Antibody Fv variants against a Methylococcaceae adhesin

An asparagine in a target loop, met by three heavy-chain side chains at once, was the most distinctive residue of this site on an adhesin from a Methylococcaceae bacterium. Every structure and effect reported here came from computational prediction, not measurement.

Target sequence: MKSNLIKLTVASGLLLGYMGAVSAHDVLNQPIGATVGATDYFQVTCTTDGVATERLEVQVNDDTAGSSILSLQVKKGLVARNTTDPVGANGVFSPLVTINGGNGIYDVIVDKTTAAARQYDISFHCKSSAANGNIHTGTAISQKQNQ

Starting Fv: VH: EVQLQQSGPELVKPGASVKMSCKASGYTFTTLIMHWVKQKPGQGLEWIGYIVIRSGYTKYNEKFKGKATLTSDKSSSTAYMELSSLTSEDSAVYYCARFRLRHYWGQGTLVTVSA VL: DIVMTQSPATLSVTPGDRVSLSCRASQSIHDFVHWYRQKSHESPRLLIKYADILESGIPSRFSGSGSGSDFTLSINSVEPEDVGVYYCQNELNNQYTFGSGTKLEIK

This is the structural model for those sequences.
């Protein structure tokens, strides 16, 4: 796969959607608009690759300086988790959070506290159980809303 | 294709400063972070720090605080590192590197500190 | 700070040998570890990212394993071109520290 504008991941093949720089485990420099309530929405798909997925691990990094605080929520089924990057533009990802949701689609929401446009990165990893070697499984991401 | 082209070798005296460059091409320079790594002759790799190009934010390995200063020029797609108060312990090859998406390394800049 | 400890320091092998290189982190880093090979007079080259993901263009004889604090790089059939120094690198907490390296030599 060339490093062109439309990205595919190893396990899911073609997913619909275009983002900034995308790899199998990263979305980089994704914009979120200045409107106070601007909210970005992604779906991460975890699939079997030799072994089944146990969990999705995710974190967010706010690339933009300023007082706005950027957070990510991840949900599958009846379970959700939050992670927050309290200091923008320092290259430090938020604390890693985990949803033990198995294979399937995880909802990922990105939001912020103030009326200021931001850019951000998402790191996301579908992982097998410890009993199955704690290895990466099939991982793909598609953006569903960009505000 | 992505390239990180570093400035040429430097021969400098103890107590002086040196500033080296790393010119990036083949990607949007402002979207990523630039790292710097030290390698003394015959020795291992030592991470110096990084600069977030978009914001100018820097983070340093504690060992290099006060020794290294990282800057960039967005208009020329060039990252810089300045080393101050040079001693023989600073004689090394210095790499710039990108550690996101695919990883890329510059070819290195040799700094020799000699009286 | 997170310290990465590699062993052995030097490994002398015959082409075709299966080898394993060890890297231990001073605390759990989950899978935030990368492996590089540096040939003489060259820049390092990424082989494995996030413990077990083979970088594009790297031969399938290379593989990585481990999580938490113990990691292994394996070469299932060493070739003469594999001579060099192998480094593991932490990424957790944006502390990009390297191990001391393992030198791989051909007898």
């Amino acid at each position: 796969m060339k490093s062109n504008l439309i990205k595919l991941t190893v396990a899911s093949g073609l997913l619909l959607g275009y983002m900034g720089a995308v790899s199998a485990h990263d979305v980089l420099n994704q914009p979120i608009g200045a409107t106070v309530g601007a909210t970005d929405y992604f779906q991460v798909t975890c699939t079997t690759d030799g072994v089944a997925t146990e969990r999705l691990e995710v974190q967010v990094n706010d690339d933009t300086a300023g007082s706005s605080i950027l957070s990510l929520q991840v949900k599958k089924g009846l379970v959700a988790r939050n992670t927050t990057d309290p200091v923008g533009a320092n290259g430090v990802f938020s604390p890693l959070v985990t949803i033990n949701g198995g294979n399937g689609i995880y909802d990922v929401i990105v939001d912020k506290t103030t009326a200021a446009a931001r850019q951000y990165d998402i790191s996301f990893h579908c992982k097998s159980s410890a009993a199955n070697g704690n290895i990466h499984t099939g991982t793909a991401i598609s953006q569903k809303q960009n505000q | 294709e992505v390239q990180l082209q570093q400035s040429g070798p430097e021969l400098v005296k103890p107590g002086a400063s040196v500033k080296m460059s790393c010119k990036a091409s083949g990607y949007t320079f402002t979207t990523l972070i630039m790292h710097w790594v030290k390698q003394k002759p015959g020795q291992g790799l030592e991470w110096i720090g990084y600069i977030v190009i978009r914001s100018g934010y820097t983070k340093y390995n504690e060992k290099f605080k006060g020794k290294a200063t990282l800057t960039s020029d967005k208009s020329s797609s060039t990252a810089y590192m300045e080393l101050s108060s040079l001693t023989s312990e600073d004689s090394a090859v210095y790499y710039c590197a990108r550690f996101r998406l695919r990883h890329y390394w510059g070819q290195g800049t040799l700094v020799t500190v000699s009286a | 700070d997170i310290v990465m400890t590699q062993s052995p320091a030097t490994l002398s092998v015959t082409p075709g040998d299966r080898v394993s290189l060890s890297c231990r982190a001073s605390q759990s880093i989950h899978d935030f570890v990368h492996w590089y090979r540096q040939k003489s007079h060259e820049s390092p080259r990424l082989l494995i990212k996030y413990a077990d993901i083979l970088e594009s263009g790297i031969p399938s004889r290379f593989s990585g394993s481990g999580s938490g604090s113990d990691f292994t790089l394996s070469i299932n059939s060493v070739e003469p071109e594999d001579v060099g120094v192998y480094y593991c690198q932490n990424e957790l907490n944006n502390q990009y520290t390297f191990g001391s390296g393992t030198k791989l030599e051909i007898k």

Binder residues carry H: (heavy) or L: (light), and target residues have no prefix. Numbering is sequential along each chain, not by an antibody scheme. At the start, CDR-H2 lay against that asparagine, N90, CDR-H3 reached D26, L28 and F93, and the light chain covered L96, H125, K127 and N134 to H136.

1. Computed for H:Y50M: much weaker binding than the starting design. The CDR-H2 tyrosine had hydrogen-bonded to the N90 backbone, and the variant could not be placed reliably on the target. Methionine has neither the hydroxyl nor the rigid ring that positions it, and either loss may have mattered.

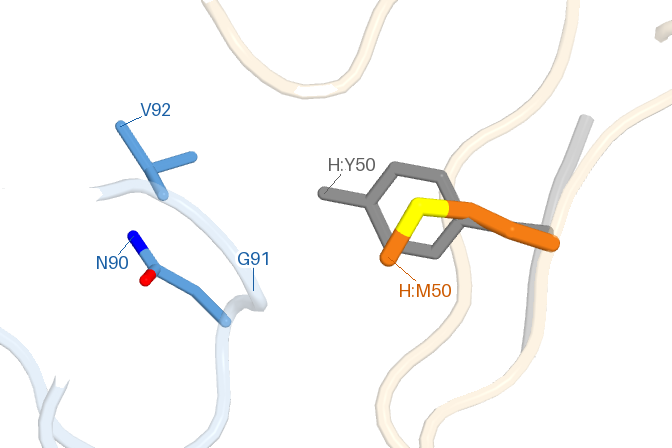
H:Y50M beside N90, G91 and V92, with the old side chain gray, the new one orange and target residues blue. Only one of the repeated predictions is pictured each time, with dashes for its possible hydrogen bonds; the discussion ignores those that don't recur across predictions.

2. Following H:V52S+L:F32V, predicted binding was sharply reduced. H:V52 had rested against N90, and L:F32 in CDR-L1 against L96. Both mutations removed nonpolar surface, but with no dependable model of the complex, neither could be singled out.

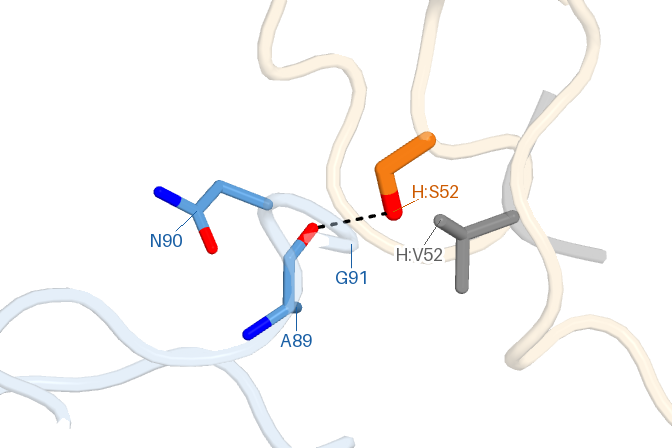
H:V52S beside A89, N90 and G91.

3. The computed binding call for H:Y50F+L:I53F was a large loss. Phenylalanine kept the ring at H:50 but dropped the hydroxyl that bonded to N90. In CDR-L2 it added bulk where isoleucine had fitted against H25 and H136. The binding geometry was uncertain, and either mutation could have been responsible.

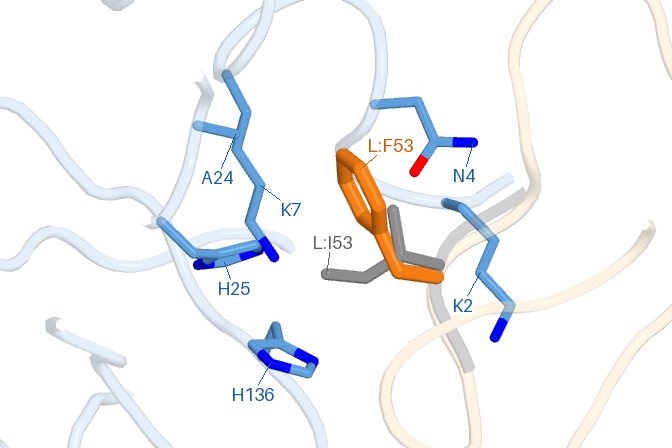
L:I53F with nearby target residues, including A24, H25 and H136.

4. Predicted affinity following H:R102E+L:F32K turned out higher, and this variant became the current lead. H:102 in CDR-H3 made no persistent target contact with either charge. L:32 traded packing on L96 for glancing contacts with Q59, S123 and H125. Lysine may suit those polar neighbours, but the contacts did not clearly explain the gain.

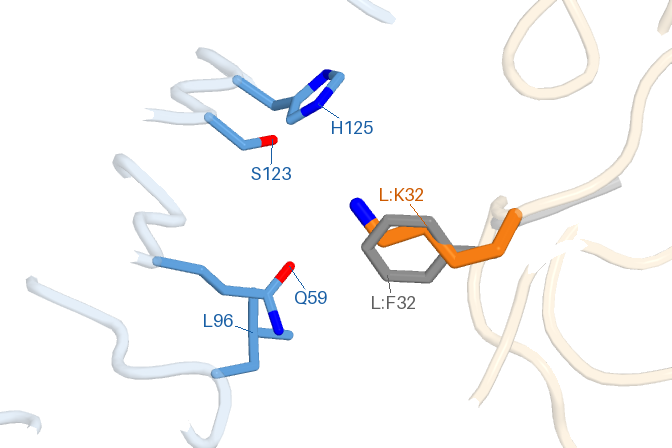
L:F32K among Q59, L96, S123 and H125.

5. When H:T31H+H:Y50T was introduced, the prediction was far looser binding than the current lead. H:T31 in CDR-H1 had lain against N29 and formed a backbone hydrogen bond with it. No reliable placement emerged. Histidine may have crowded N29, and threonine at H:50 was probably too short to reach the N90 backbone.

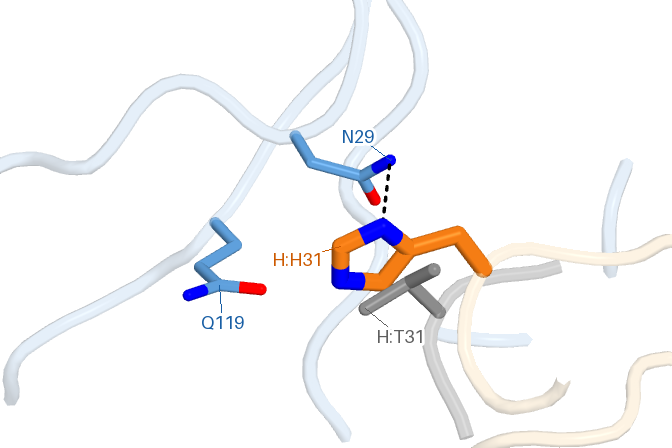
H:T31H near N29 and Q119.

6. Flag on H:R100I+H:L101V: a large predicted affinity loss. In the current lead, H:R100 only grazed D26, L28 and F93, while H:L101 sat against A21 and L28. The variant's position was unresolved. Removing a positive charge near acidic D26 and shortening both CDR-H3 side chains were plausible costs.

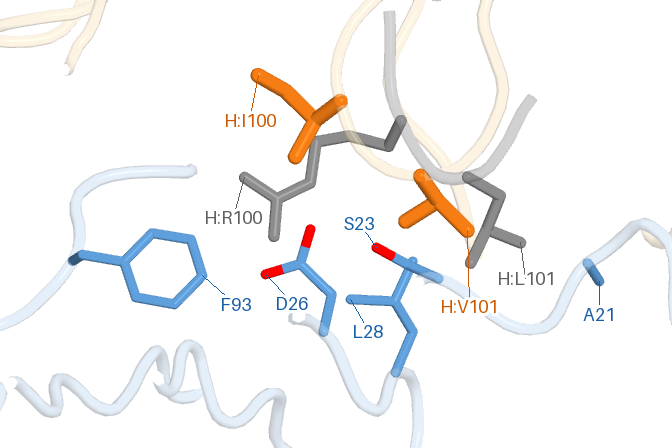
H:R100I+H:L101V laid onto the earlier design's pose, with A21, S23, D26, L28 and F93.

7. Computed for H:L32F+H:I33H: tighter binding, making this the current lead. Two marginal CDR-H1 contacts became packing contacts, H:F32 with L28 and H:H33 with G91. Elsewhere, H:T31 settled against L28, H:L101 met D26, and H:R54 gained a hydrogen bond to N29. The rings probably filled spare room, though their separate contributions were unknown.

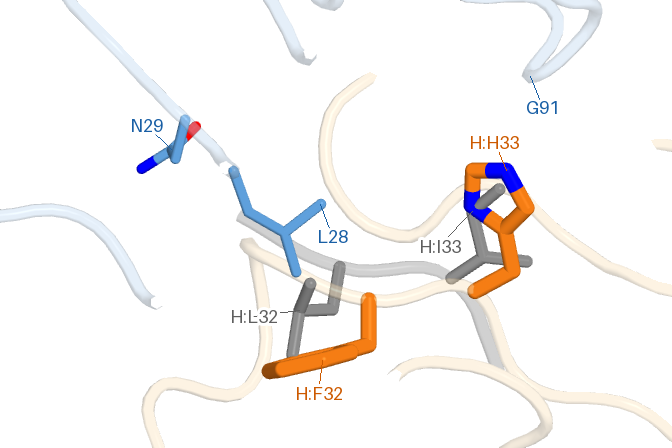
H:L32F+H:I33H beside L28, N29 and G91.

8. Following H:Y50I+L:N94D, modelled binding was reduced. Isoleucine lost the N90 bond and held no lasting target contact. In CDR-L3, L:N94 had bonded to the G91 backbone and leaned on V92, whereas aspartate bonded to the V92 backbone. The loss matched the earlier H:Y50 replacements, but the aspartate's share was not isolated.

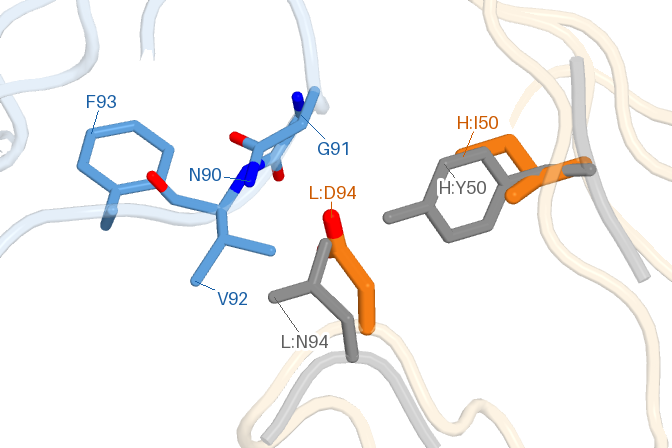
H:Y50I+L:N94D along N90, G91, V92 and F93.

9. The predicted binding call for H:R100Y was a large loss. In the current lead, the arginine formed a salt bridge with D26 and lay against L28 and F93. The variant gave no trustworthy complex. Tyrosine offers packing surface but no positive charge, suggesting that this spot preferred arginine's charge and flexible reach.

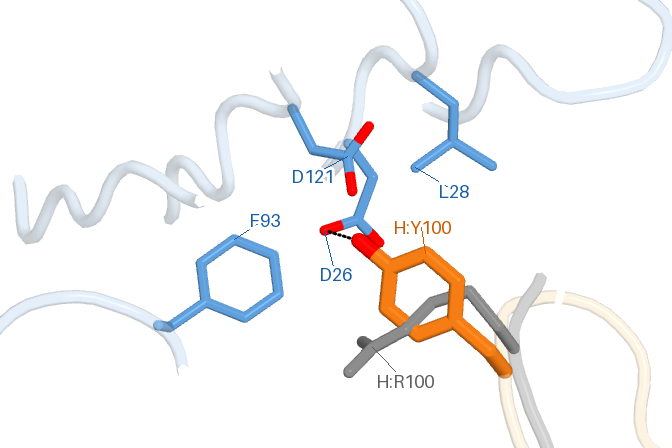
H:R100Y among D26, L28, F93 and D121.

10. Computed affinity following H:H33M+H:Y57M turned out much lower. H:M33 only brushed G91, where histidine had packed, and H:T31 lost its contact with L28. H:M57 kept the tyrosine's contact with N90 and added A89, while L:S67 gained a hydrogen bond to N134. Flat rings may fit this loop better than flexible chains, but these mixed changes did not explain so large a drop.

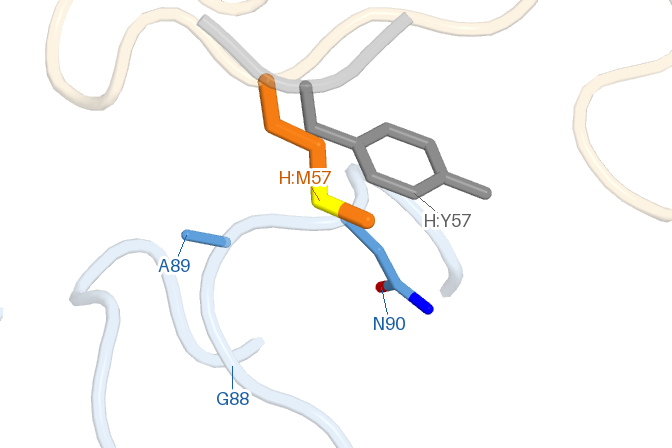
H:Y57M beside G88, A89 and N90.

11. With H:S55R introduced, far looser binding was expected. The CDR-H2 serine had tucked against A89 and hydrogen-bonded to its backbone. Arginine was probably too large for so close an approach, although the variant's modelled arrangement was too uncertain to show this.

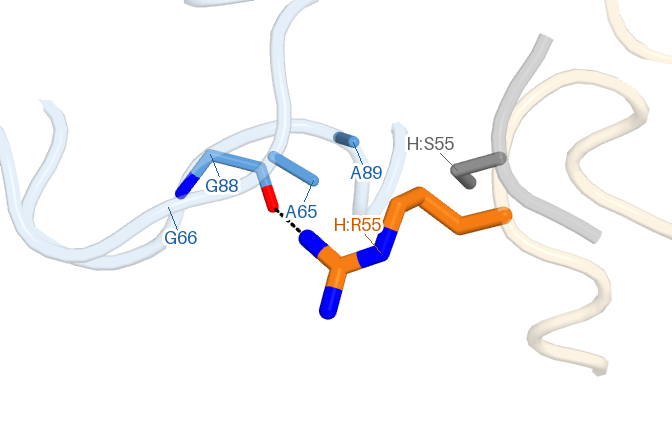
H:S55R near A65, G66, G88 and A89.

12. Flag on L:D31S: a large computed affinity loss. The CDR-L1 aspartate had formed a salt bridge with K127 while sitting near the like charge of E57. No dependable complex emerged with serine. Neutralizing the position would remove both attraction and repulsion, so the attraction apparently counted for more.

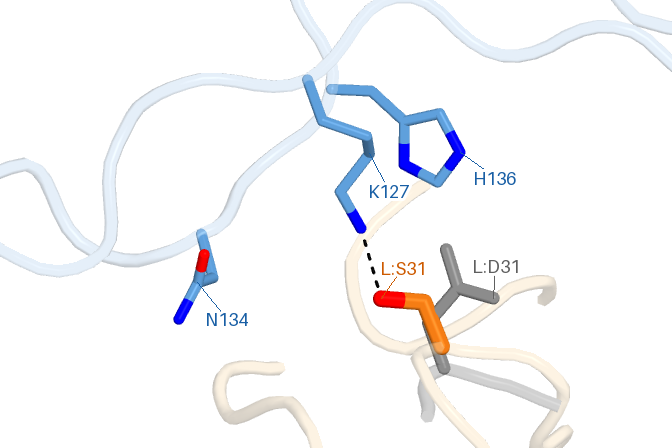
L:D31S near K127, N134 and H136.

13. Computed for L:N94G: much tighter binding, and the variant became the current lead. Glycine gave up the G91 backbone bond and only skimmed V92. However, H:Y50 now packed against G91, and hydrogen bonds appeared from H:T31 to N29 and from L:K32 to H125. H:R54 lost its bond to N29, and H:S55 its packing on A89. Removing the side chain may have let the target loop seat better across both chains.

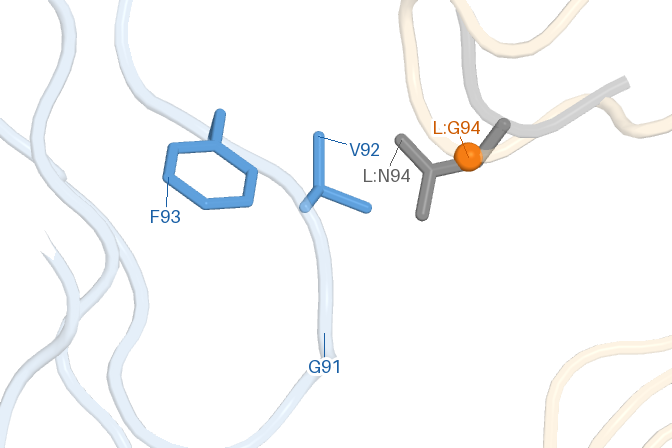
L:N94G beside G91, V92 and F93.

14. Following H:Y50R+L:G94I, predicted binding was reduced. Arginine bonded to the backbones of N90 and G91 but lacked the tyrosine's packing on G91. Isoleucine touched G91 lightly, as glycine had V92. The binder shifted: H:R54 gained contacts with N29 and D63, and H:S55 packed against A89, while H:Y57 left A89, L:H30 left L96 and L:D31 lost a bond to H136. Either mutation could have driven the shift, and the added hydrogen bonds apparently did not compensate.

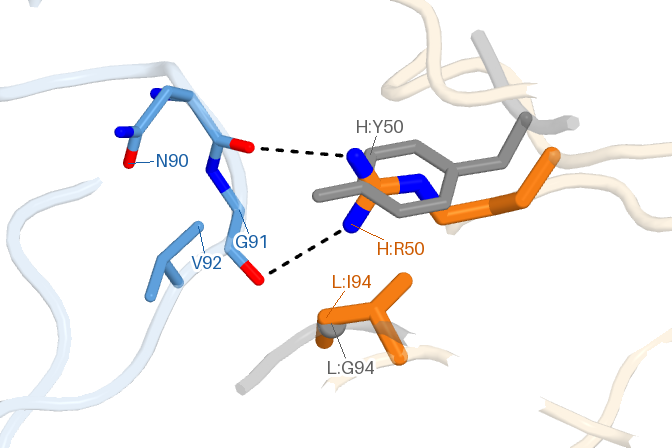
H:Y50R+L:G94I beside N90, G91 and V92.

The best design overall was variant 13, carrying H:L32F+H:I33H+H:R102E+L:F32K+L:N94G. Its predicted binding was far better than that of the start, and its interface was modelled with confidence.

Final Fv: VH: EVQLQQSGPELVKPGASVKMSCKASGYTFTTFHMHWVKQKPGQGLEWIGYIVIRSGYTKYNEKFKGKATLTSDKSSSTAYMELSSLTSEDSAVYYCARFRLEHYWGQGTLVTVSA VL: DIVMTQSPATLSVTPGDRVSLSCRASQSIHDKVHWYRQKSHESPRLLIKYADILESGIPSRFSGSGSGSDFTLSINSVEPEDVGVYYCQNELNGQYTFGSGTKLEIK

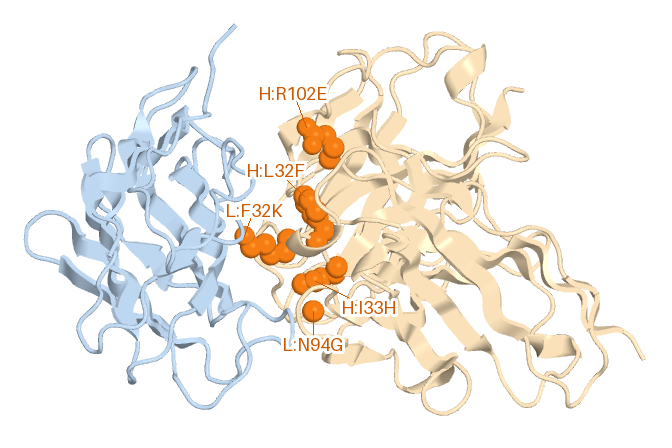
The whole final complex, with the target pale blue, the binder pale orange and side chains that differ from the start as orange spheres.

The predictions favored a close fit around the target loop from A89 to V92. That meant tyrosine at H:50 to bond with the N90 backbone, a small hydrogen-bonding residue at H:55 beside A89, and glycine at L:94. They also favored two charge pairs, H:R100 with D26 and L:D31 with K127. Support for rings at H:32, H:33 and H:57, against L28, G91 and N90 respectively, came only from paired mutations, as did support for lysine at L:32 with glutamate at H:102. The predictions argued against replacing H:Y50, since every variant that did so fell behind, and against placing a bulky charged side chain at H:55 or neutralizing either salt bridge.